# Design review: a minibinder for a Sulfolobaceae nucleotide binding domain protein

A phenylalanine in a loop near the N terminus is the most distinctive residue of this site. It belongs to the target, a CobQ/CobB/MinD/ParA nucleotide binding domain-containing protein from Sulfolobaceae, against which a 91-residue minibinder was mutated. All structures and outcomes here were model predictions, and experiments might show something different.

Target sequence: MLRLRFKSLKKRNIIIMLGINIISLKGGIGKSFIAFQLAKKLSKNRNVVIIDRSLSRTLSNYFNIKDEFPNGDYKKDIDNIPLVNLGCSRNFLSLDIGKIVEEYRKYKDYDVIIVDNPPLFSDECFEKNLIAWINAFNEYSYKAIPILAPPDEIIDYTMRLMLPINDFLSDLIQKNLGFKSTRLFNPLAIIVNEVTASYQINFENIRKYFRDTLIITIPFDKKILLNPYNVDIKELDPLVEYLSTLI

Starting binder: MTIEEVAEDFDELKKDSKPGERLLVNNYFGTPREDGSILILKKVFSEKSGEYELEAYEYDEDGNLKEVDIDELELSDAEEELAEEAAKNNL

The two are predicted to dock like this:
Amino acid sequence: MLRLRFKSLKKRNIIIMLGINIISLKGGIGKSFIAFQLAKKLSKNRNVVIIDRSLSRTLSNYFNIKDEFPNGDYKKDIDNIPLVNLGCSRNFLSLDIGKIVEEYRKYKDYDVIIVDNPPLFSDECFEKNLIAWINAFNEYSYKAIPILAPPDEIIDYTMRLMLPINDFLSDLIQKNLGFKSTRLFNPLAIIVNEVTASYQINFENIRKYFRDTLIITIPFDKKILLNPYNVDIKELDPLVEYLSTLI
Amino acid sequence: MTIEEVAEDFDELKKDSKPGERLLVNNYFGTPREDGSILILKKVFSEKSGEYELEAYEYDEDGNLKEVDIDELELSDAEEELAEEAAKNNL
């Protein structure tokens, strides 16, 4: 009985999907642009969806998505990548969580879900979204790619402000689900954006917190600033290769 | 994380936990057992079988870590529910 039960549960519960949370502590460092470029590269031979939860609705505004989930025209296909304006507003906070779970479950058969998040720790919707995600996908590991930018002093400050993220996640999981937990934060990679040619990053400011995590640097480039959604960011290719091993 | 590191983290969480209580370390699920050991579970893909399976471990009070066959264990109701949660996990 028990042996057959677990074997049967394995077959019925096989879900292969990589959820990636793009996070930062401040705006204006290219987070939404990087999220879109990563999605484009991954989508060449995989099904990818982008969830826009950013504070300024950067991707939704750029692609002229006027409405916010659950009403109206809140999503649009961009080069075969659905872009969903999930948002974070008083409307989102008032929704029945089951509606958010149902929206997420529409993408359960996608290979990758990329989430463009509001700034970490200032996101009033974080708890509700986290619980909806767990209910939709049965995924407790918070897989993330933090976005940083020079100078080194700001990078070090950002890393220190991120230190409580495991305790923050553990508190939310205990409160909502009754699990005691640790090590739920899973940085898949760290991206340092807007690196000028003459600037040498002291990577120890990152390595002292995340010794073995892949670090990608993206140069400051005026072509990117002028046309951020139409360029090829080759520096992302090693990250795309790594992420492809996880799918 | 190595399974040894995971087991040490579960041992720390166990200090304030009761048998059957649900614990998480990274993507591993765990619970203290009545005998004072910790049952640790993770969903893994087996290339040999081509299917997902539950890897199971017991970590005793002496610090001995042993892989076990979950299908051979007598599970409490709480442990069975934990195994179901682990089987549903999206890695």

In the starting model, binder residues 22 to 26 ran alongside the target, making backbone hydrogen bonds with its K180 and T182. Binder L54, I70, L75 and A83 gathered around target F6, while the binder's tail reached target M17, N138 and K143.

## Round 1: D16S and F45K

In the D16S/F45K variant, the predicted interaction with the target was strengthened, and both mutations were kept. Binder position 16, in the first helix, hydrogen-bonded to target K180 through its backbone as either aspartate or serine. Position 45, in the third strand, had no lasting target contact before or after. Binder N90 gained packing against target E139, while binder R22 lost its backbone bond to K180. These contacts did not clearly explain the gain.

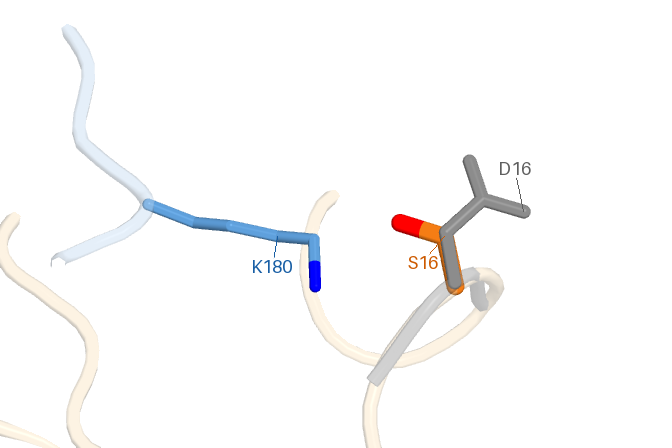
D16S beside target K180, with the old side chain in gray, the new one in orange and the target residue in blue. The close-ups each come from a single predicted structure, whose polar contacts are dashed; a bond that most other predictions lack is treated as absent in the text.

## Round 2: D71W and N90T

Given D71W and N90T, the variant was expected to fall short of the best design so far in binding, and it was dropped. The tryptophan, in a binder loop, added contact with target F6 and a backbone bond to target R3. In the tail, threonine gave up the asparagine's hydrogen bonds to the target backbone at M17 and N138, bonding at F137 instead. That rearrangement may have outweighed anything the tryptophan offered.

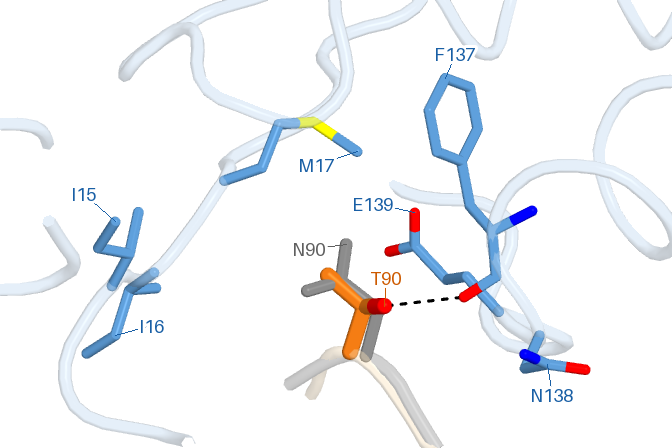
N90T among target I15, I16, M17, F137, N138 and E139.

## Round 3: E21S and L24K

The modeled complex suggested that E21S with L24K greatly loosened binding, so neither was retained. Serine removed the salt bridge from binder E21 to target K180. In the binder's first strand, K24 preserved the backbone pairing but lost the leucine's packing against target F179 and S181. Losing an ion pair and placing a charge beside target Y140 and L184 could both have been costly.

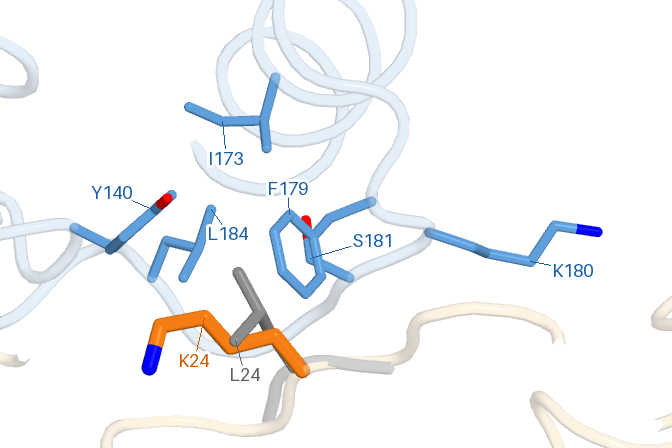
L24K with target Y140, I173, F179, K180, S181 and L184.

## Round 4: E85I

Introduced into the binder, E85I improved the predicted affinity and was carried forward. The glutamate, in the second helix, had hydrogen-bonded to target Y140; isoleucine instead lay against both Y140 and target F179. Binder F29 replaced L24 in contacting F179, L24 reached target L184, and binder R22 recovered its backbone bond to target K180. This single mutation suggested that the aromatic patch was better served by a nonpolar cover than by a charged hydrogen-bond partner.

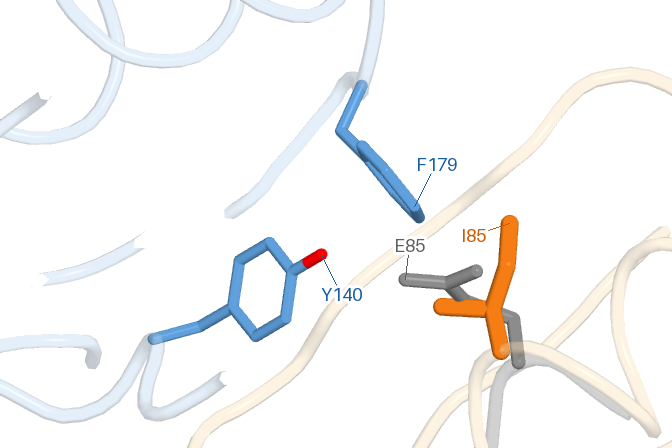
E85I beside target Y140 and F179.

## Round 5: D9K and E84K

Following D9K and E84K, the complex showed impaired binding in the prediction, and the pair was discarded. Binder D9, in the first helix, had formed a salt bridge with target R183, whereas lysine put a like charge next to it. In the second helix, K84 still touched target F6 but no longer target L4. Repulsion was a plausible cause, although it was not tested alone.

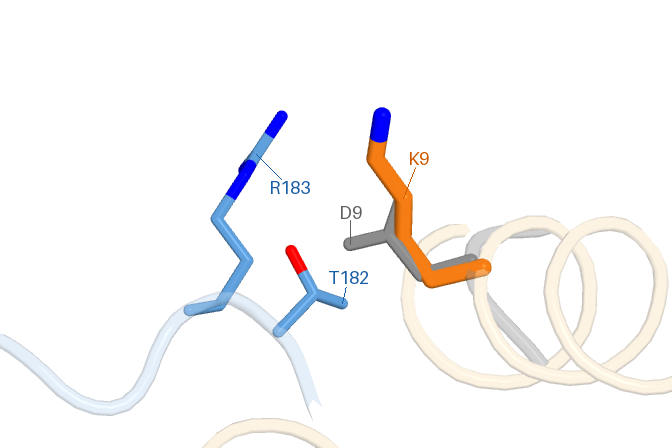
D9K beside target T182 and R183.

## Round 6: R22A and K88R

The computed affinity of the R22A/K88R variant came out about even with the best design so far, which stayed in place. Binder A22 still met target F179 but lost the backbone bond to target K180, and binder R88 only grazed target N138, where lysine had packed. A new salt bridge from binder E53 to target K7 may have offset these losses, or they may have mattered little.

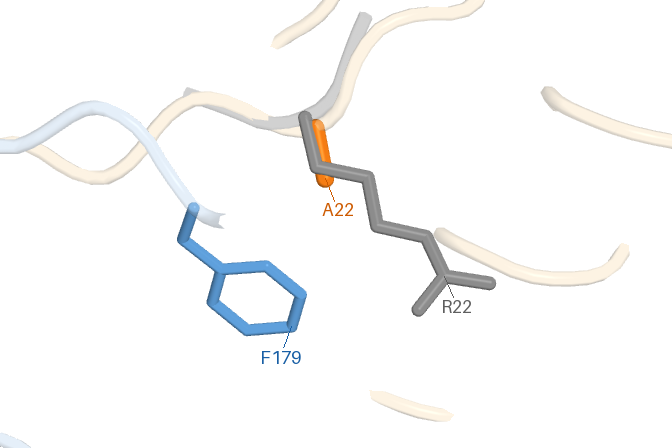
R22A next to target F179.

## Round 7: L75F

In the L75F variant, the predicted interaction was roughly preserved, and the mutation was not adopted. The binder's loop leucine had by now only brushed target R3 and F6, while phenylalanine settled against F6. However, binder K43 and Y52 lost their hold on target L9, so the aromatic contact may have been an even trade.

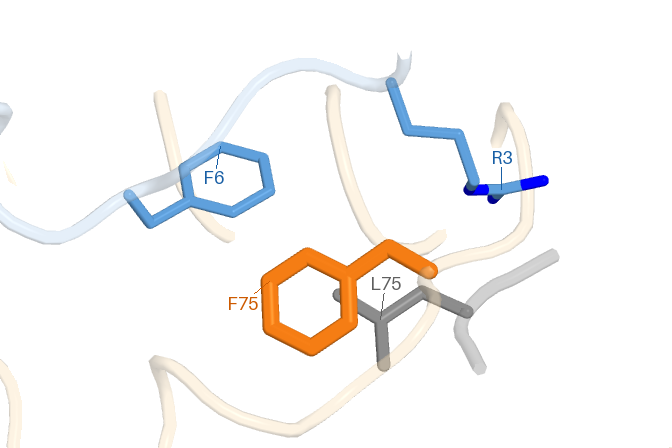
L75F near target R3 and F6.

## Round 8: D9K and N89R

Given D9K and N89R, the variant was expected to bind far less well than the best design so far and was set aside. Binder K9 again replaced the salt bridge to target R183 with a like charge. Position 89 skimmed target N138 and E139 as either residue, but neighboring N90 lost its packing against E139, and binder N26 lost its bond to the R183 backbone. A disturbed tail may have compounded the repulsion.

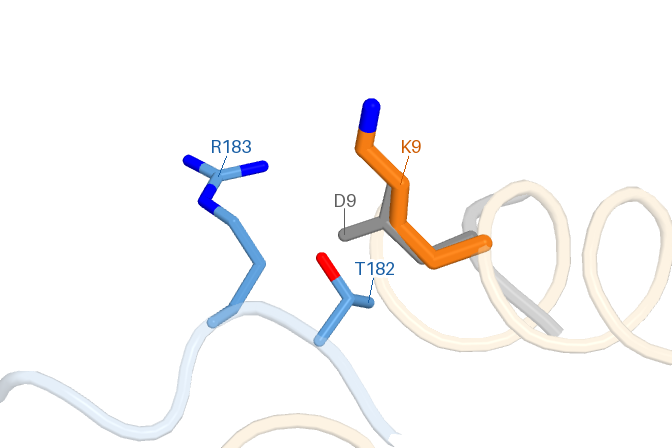
D9K with target T182 and R183.

## Round 9: V25E and N90F

The model suggested that V25E with N90F loosened binding sharply, and both were rejected. The binder shifted on the target. Its E25 made hydrogen bonds to target T182 and R183, where valine had simply rested against T182, but adjacent L24 lost its backbone pairing with T182. Binder F90 lay against target N135 and no longer bonded to target M17. Either the strand or the tail could have been responsible.

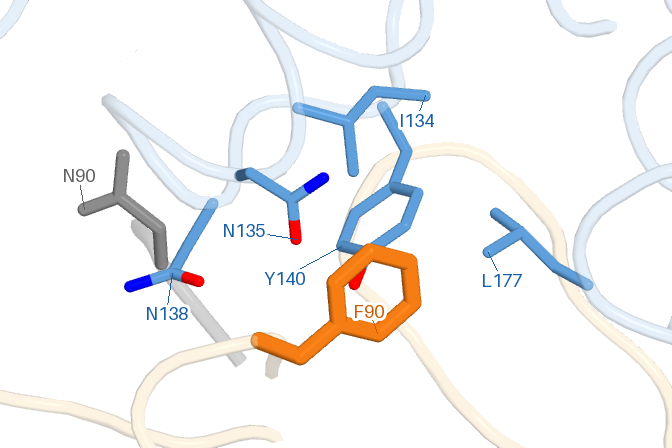
N90F, with the old binder laid onto the new pose, near target I134, N135, N138, Y140 and L177.

## Round 10: Y52F and D71P

Introduced together, Y52F and D71P compromised the predicted affinity and were not kept. Binder Y52, in the fourth strand, had paired with the backbone of target L9 and touched target I14 and I16; in the shifted pose, F52 had no stable contact. Binder D71 had formed a salt bridge with target R5 and hydrogen bonds to the nearby backbone, but proline retained only contact with target F6. Lacking both a charge and a backbone NH, proline may have released this target segment, so the missing tyrosine hydroxyl could not be singled out.

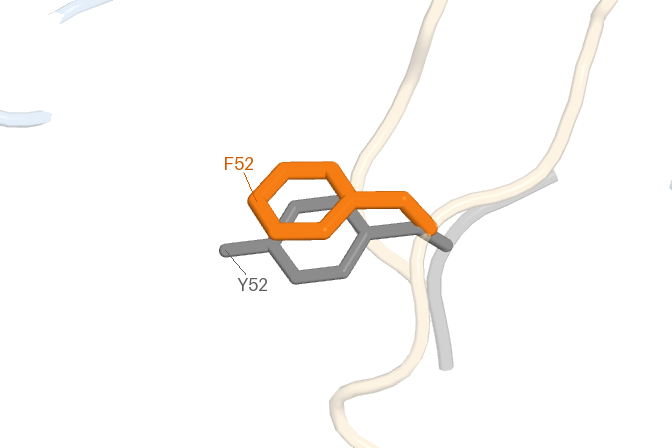
Y52F, with the old binder laid onto the new pose and no target residue close enough to draw.

## Round 11: L54K

Following L54K, the modeled complex showed impaired binding, and leucine stayed. From the binder's fourth strand, L54 had both packed against target F6 and paired with its backbone. Lysine did neither, the pose moved, and binder K43 lost target L9. A charged side chain was probably a poor partner for the phenyl ring.

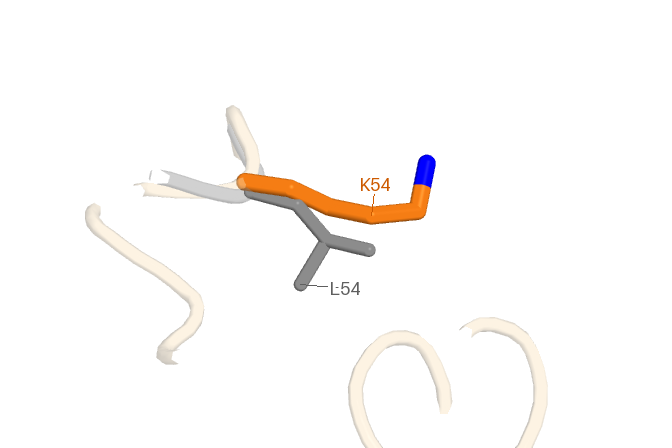
L54K, with the old binder overlaid on the new pose and no target residue near enough to show.

## Round 12: S17K and E72Y

The predicted affinity of the S17K/E72Y variant came out behind the best design so far, and the pair was dropped. Binder S17 had lightly touched target K180; lysine pressed a like charge against it, and binder S16 lost its backbone bond there. Binder Y72 gave up the glutamate's marginal contact with target R3. Repulsion at K180 seemed the likelier explanation.

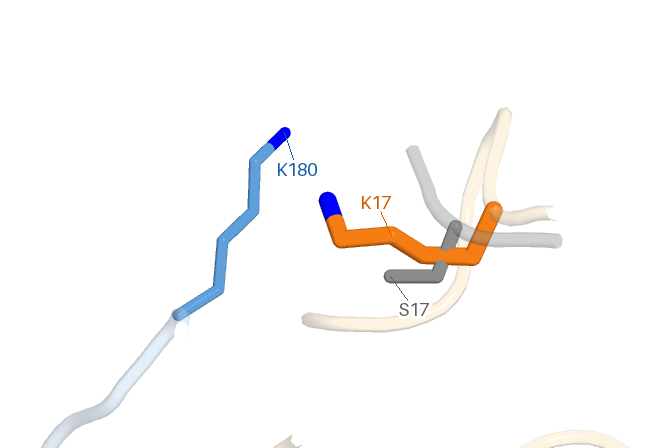
S17K beside target K180.

## Round 13: R22K and E53M

In the R22K/E53M variant, the computed interaction was strengthened, and both mutations were carried forward. Binder K22 kept the arginine's contact with target F179 and backbone bond to target K180. Binder M53 lay against target K7, as glutamate had. Elsewhere, binder D69 reached K7 and binder N90 gained a hydrogen bond to target E139, while binder E51 left target K10. The mutated residues' own contacts did not explain the improvement.

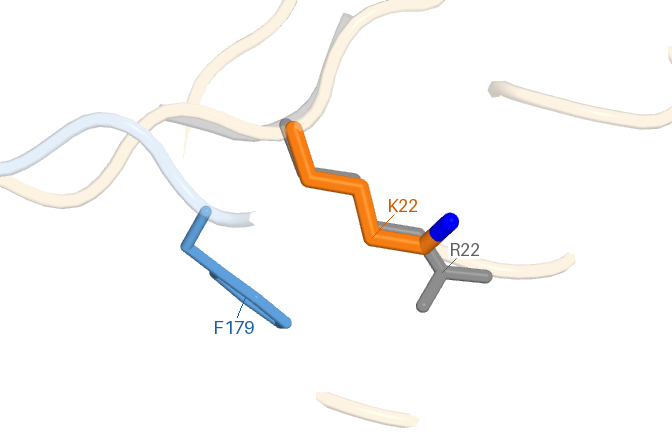
R22K next to target F179.

## Round 14: L13N

Given L13N, the variant was expected to bind less well than the best design so far and was discarded. The leucine, in the binder's first helix, had covered target K180 and S181; asparagine reached only K180. The salt bridge from binder E21 to K180 disappeared, as did packing of binder D9 and V25 against target T182. Leucine's nonpolar bulk probably helped seat this whole region.

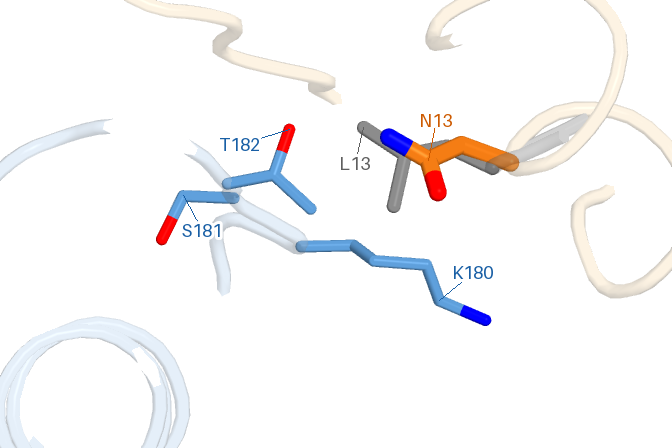
L13N with target K180, S181 and T182.

## Round 15: N89I and N90E

The modeled complex suggested that N89I with N90E greatly loosened binding, and neither was adopted. The pose changed, and both tail residues came away from the target. Binder N89 had made only glancing contacts, but N90 had hydrogen-bonded to target M17, N138 and E139. Binder L91 also lost target K143, and binder I85 lost target Y140. Glutamate, longer and without a side-chain hydrogen-bond donor, probably could not stand in for asparagine near the acidic E139.

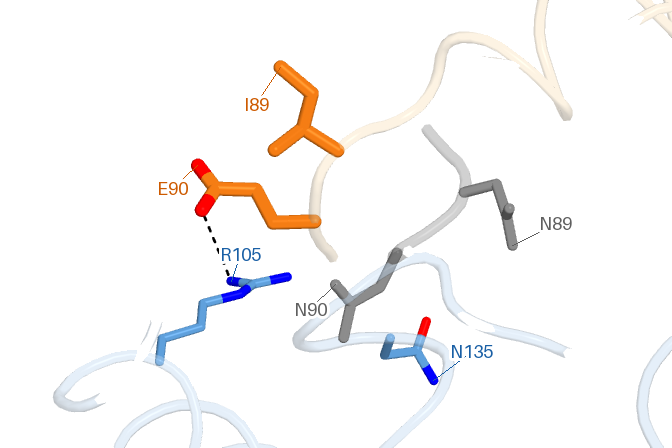
N90E and N89I, with the old binder laid onto the new pose, near target R105 and N135.

## Round 16: V25H and Y52M

Introduced into the binder, V25H and Y52M lowered the predicted affinity and were not retained. M52 reproduced the tyrosine's contacts with target L9 and I14. H25 touched target R183 as well as T182, but binder D9, L23 and L24 lost packing against target R183, K180 and L184, respectively. The larger histidine may have crowded the first strand, though a cost from methionine could not be excluded.

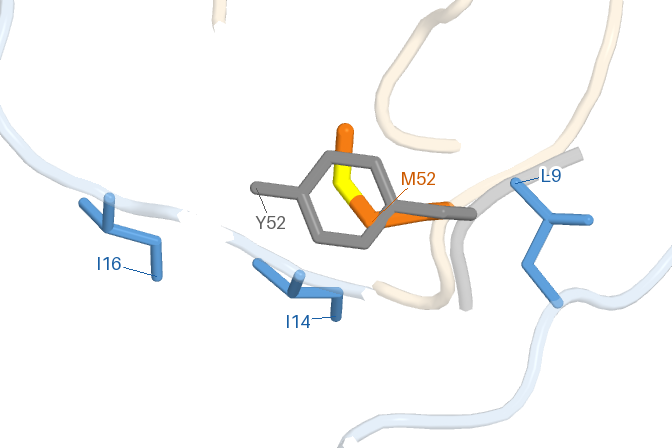
Y52M with target L9, I14 and I16.

## Round 17: L54A

Following L54A, the complex showed severely impaired binding in the prediction, and the mutation was rejected. Binder A54 still touched target F6 but lost the leucine's backbone bond to it. The binder moved, and its K43 and E51 parted from target L9 and S8. Together with L54K, this suggested a need for both bulk and nonpolar character.

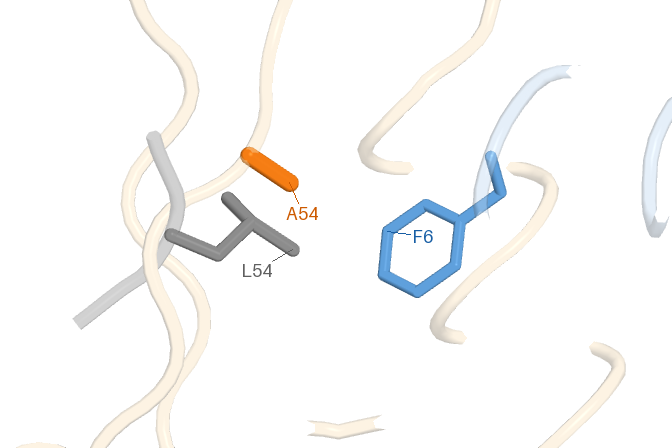
L54A beside target F6.

## The final design: D16S, R22K, F45K, E53M and E85I

The best design overall came from round 13 and included the mutations of rounds 1 and 4. It was predicted to bind far better than the start, with a confidently modeled interface.

Final binder: MTIEEVAEDFDELKKSSKPGEKLLVNNYFGTPREDGSILILKKVKSEKSGEYMLEAYEYDEDGNLKEVDIDELELSDAEEELAEIAAKNNL

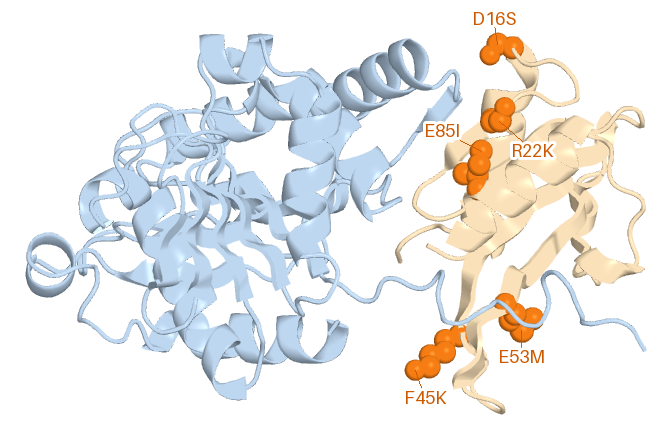
The whole final complex, with the target in pale blue, the binder in pale orange and side chains that differ from the start as orange spheres.

## What this target wants from a binder

The predictions favored substantial nonpolar side chains at three binder positions, each tested alone: leucine at 54 against target F6, isoleucine at 85 against target Y140 and F179, and leucine at 13 over target K180 and S181. Backbone pairing accompanied this packing, joining binder 22, 24 and 26 to target K180 and T182, and binder 52 and 54 to target L9 and F6.

Paired mutations gave less certain support for binder L24 and V25, for acidic residues at 9, 21 and 71 facing target R183, K180 and R5, and for asparagine at 90. Every variant that replaced that asparagine was predicted to bind worse.

The predictions disfavored lysine or alanine at binder 54, a small polar residue at 13, and variants placing lysine at 9 or 17 beside the target's positive charges. Extra contacts from larger residues at 25, 71 or 75 brought no predicted gain in variants that also lost established contacts elsewhere.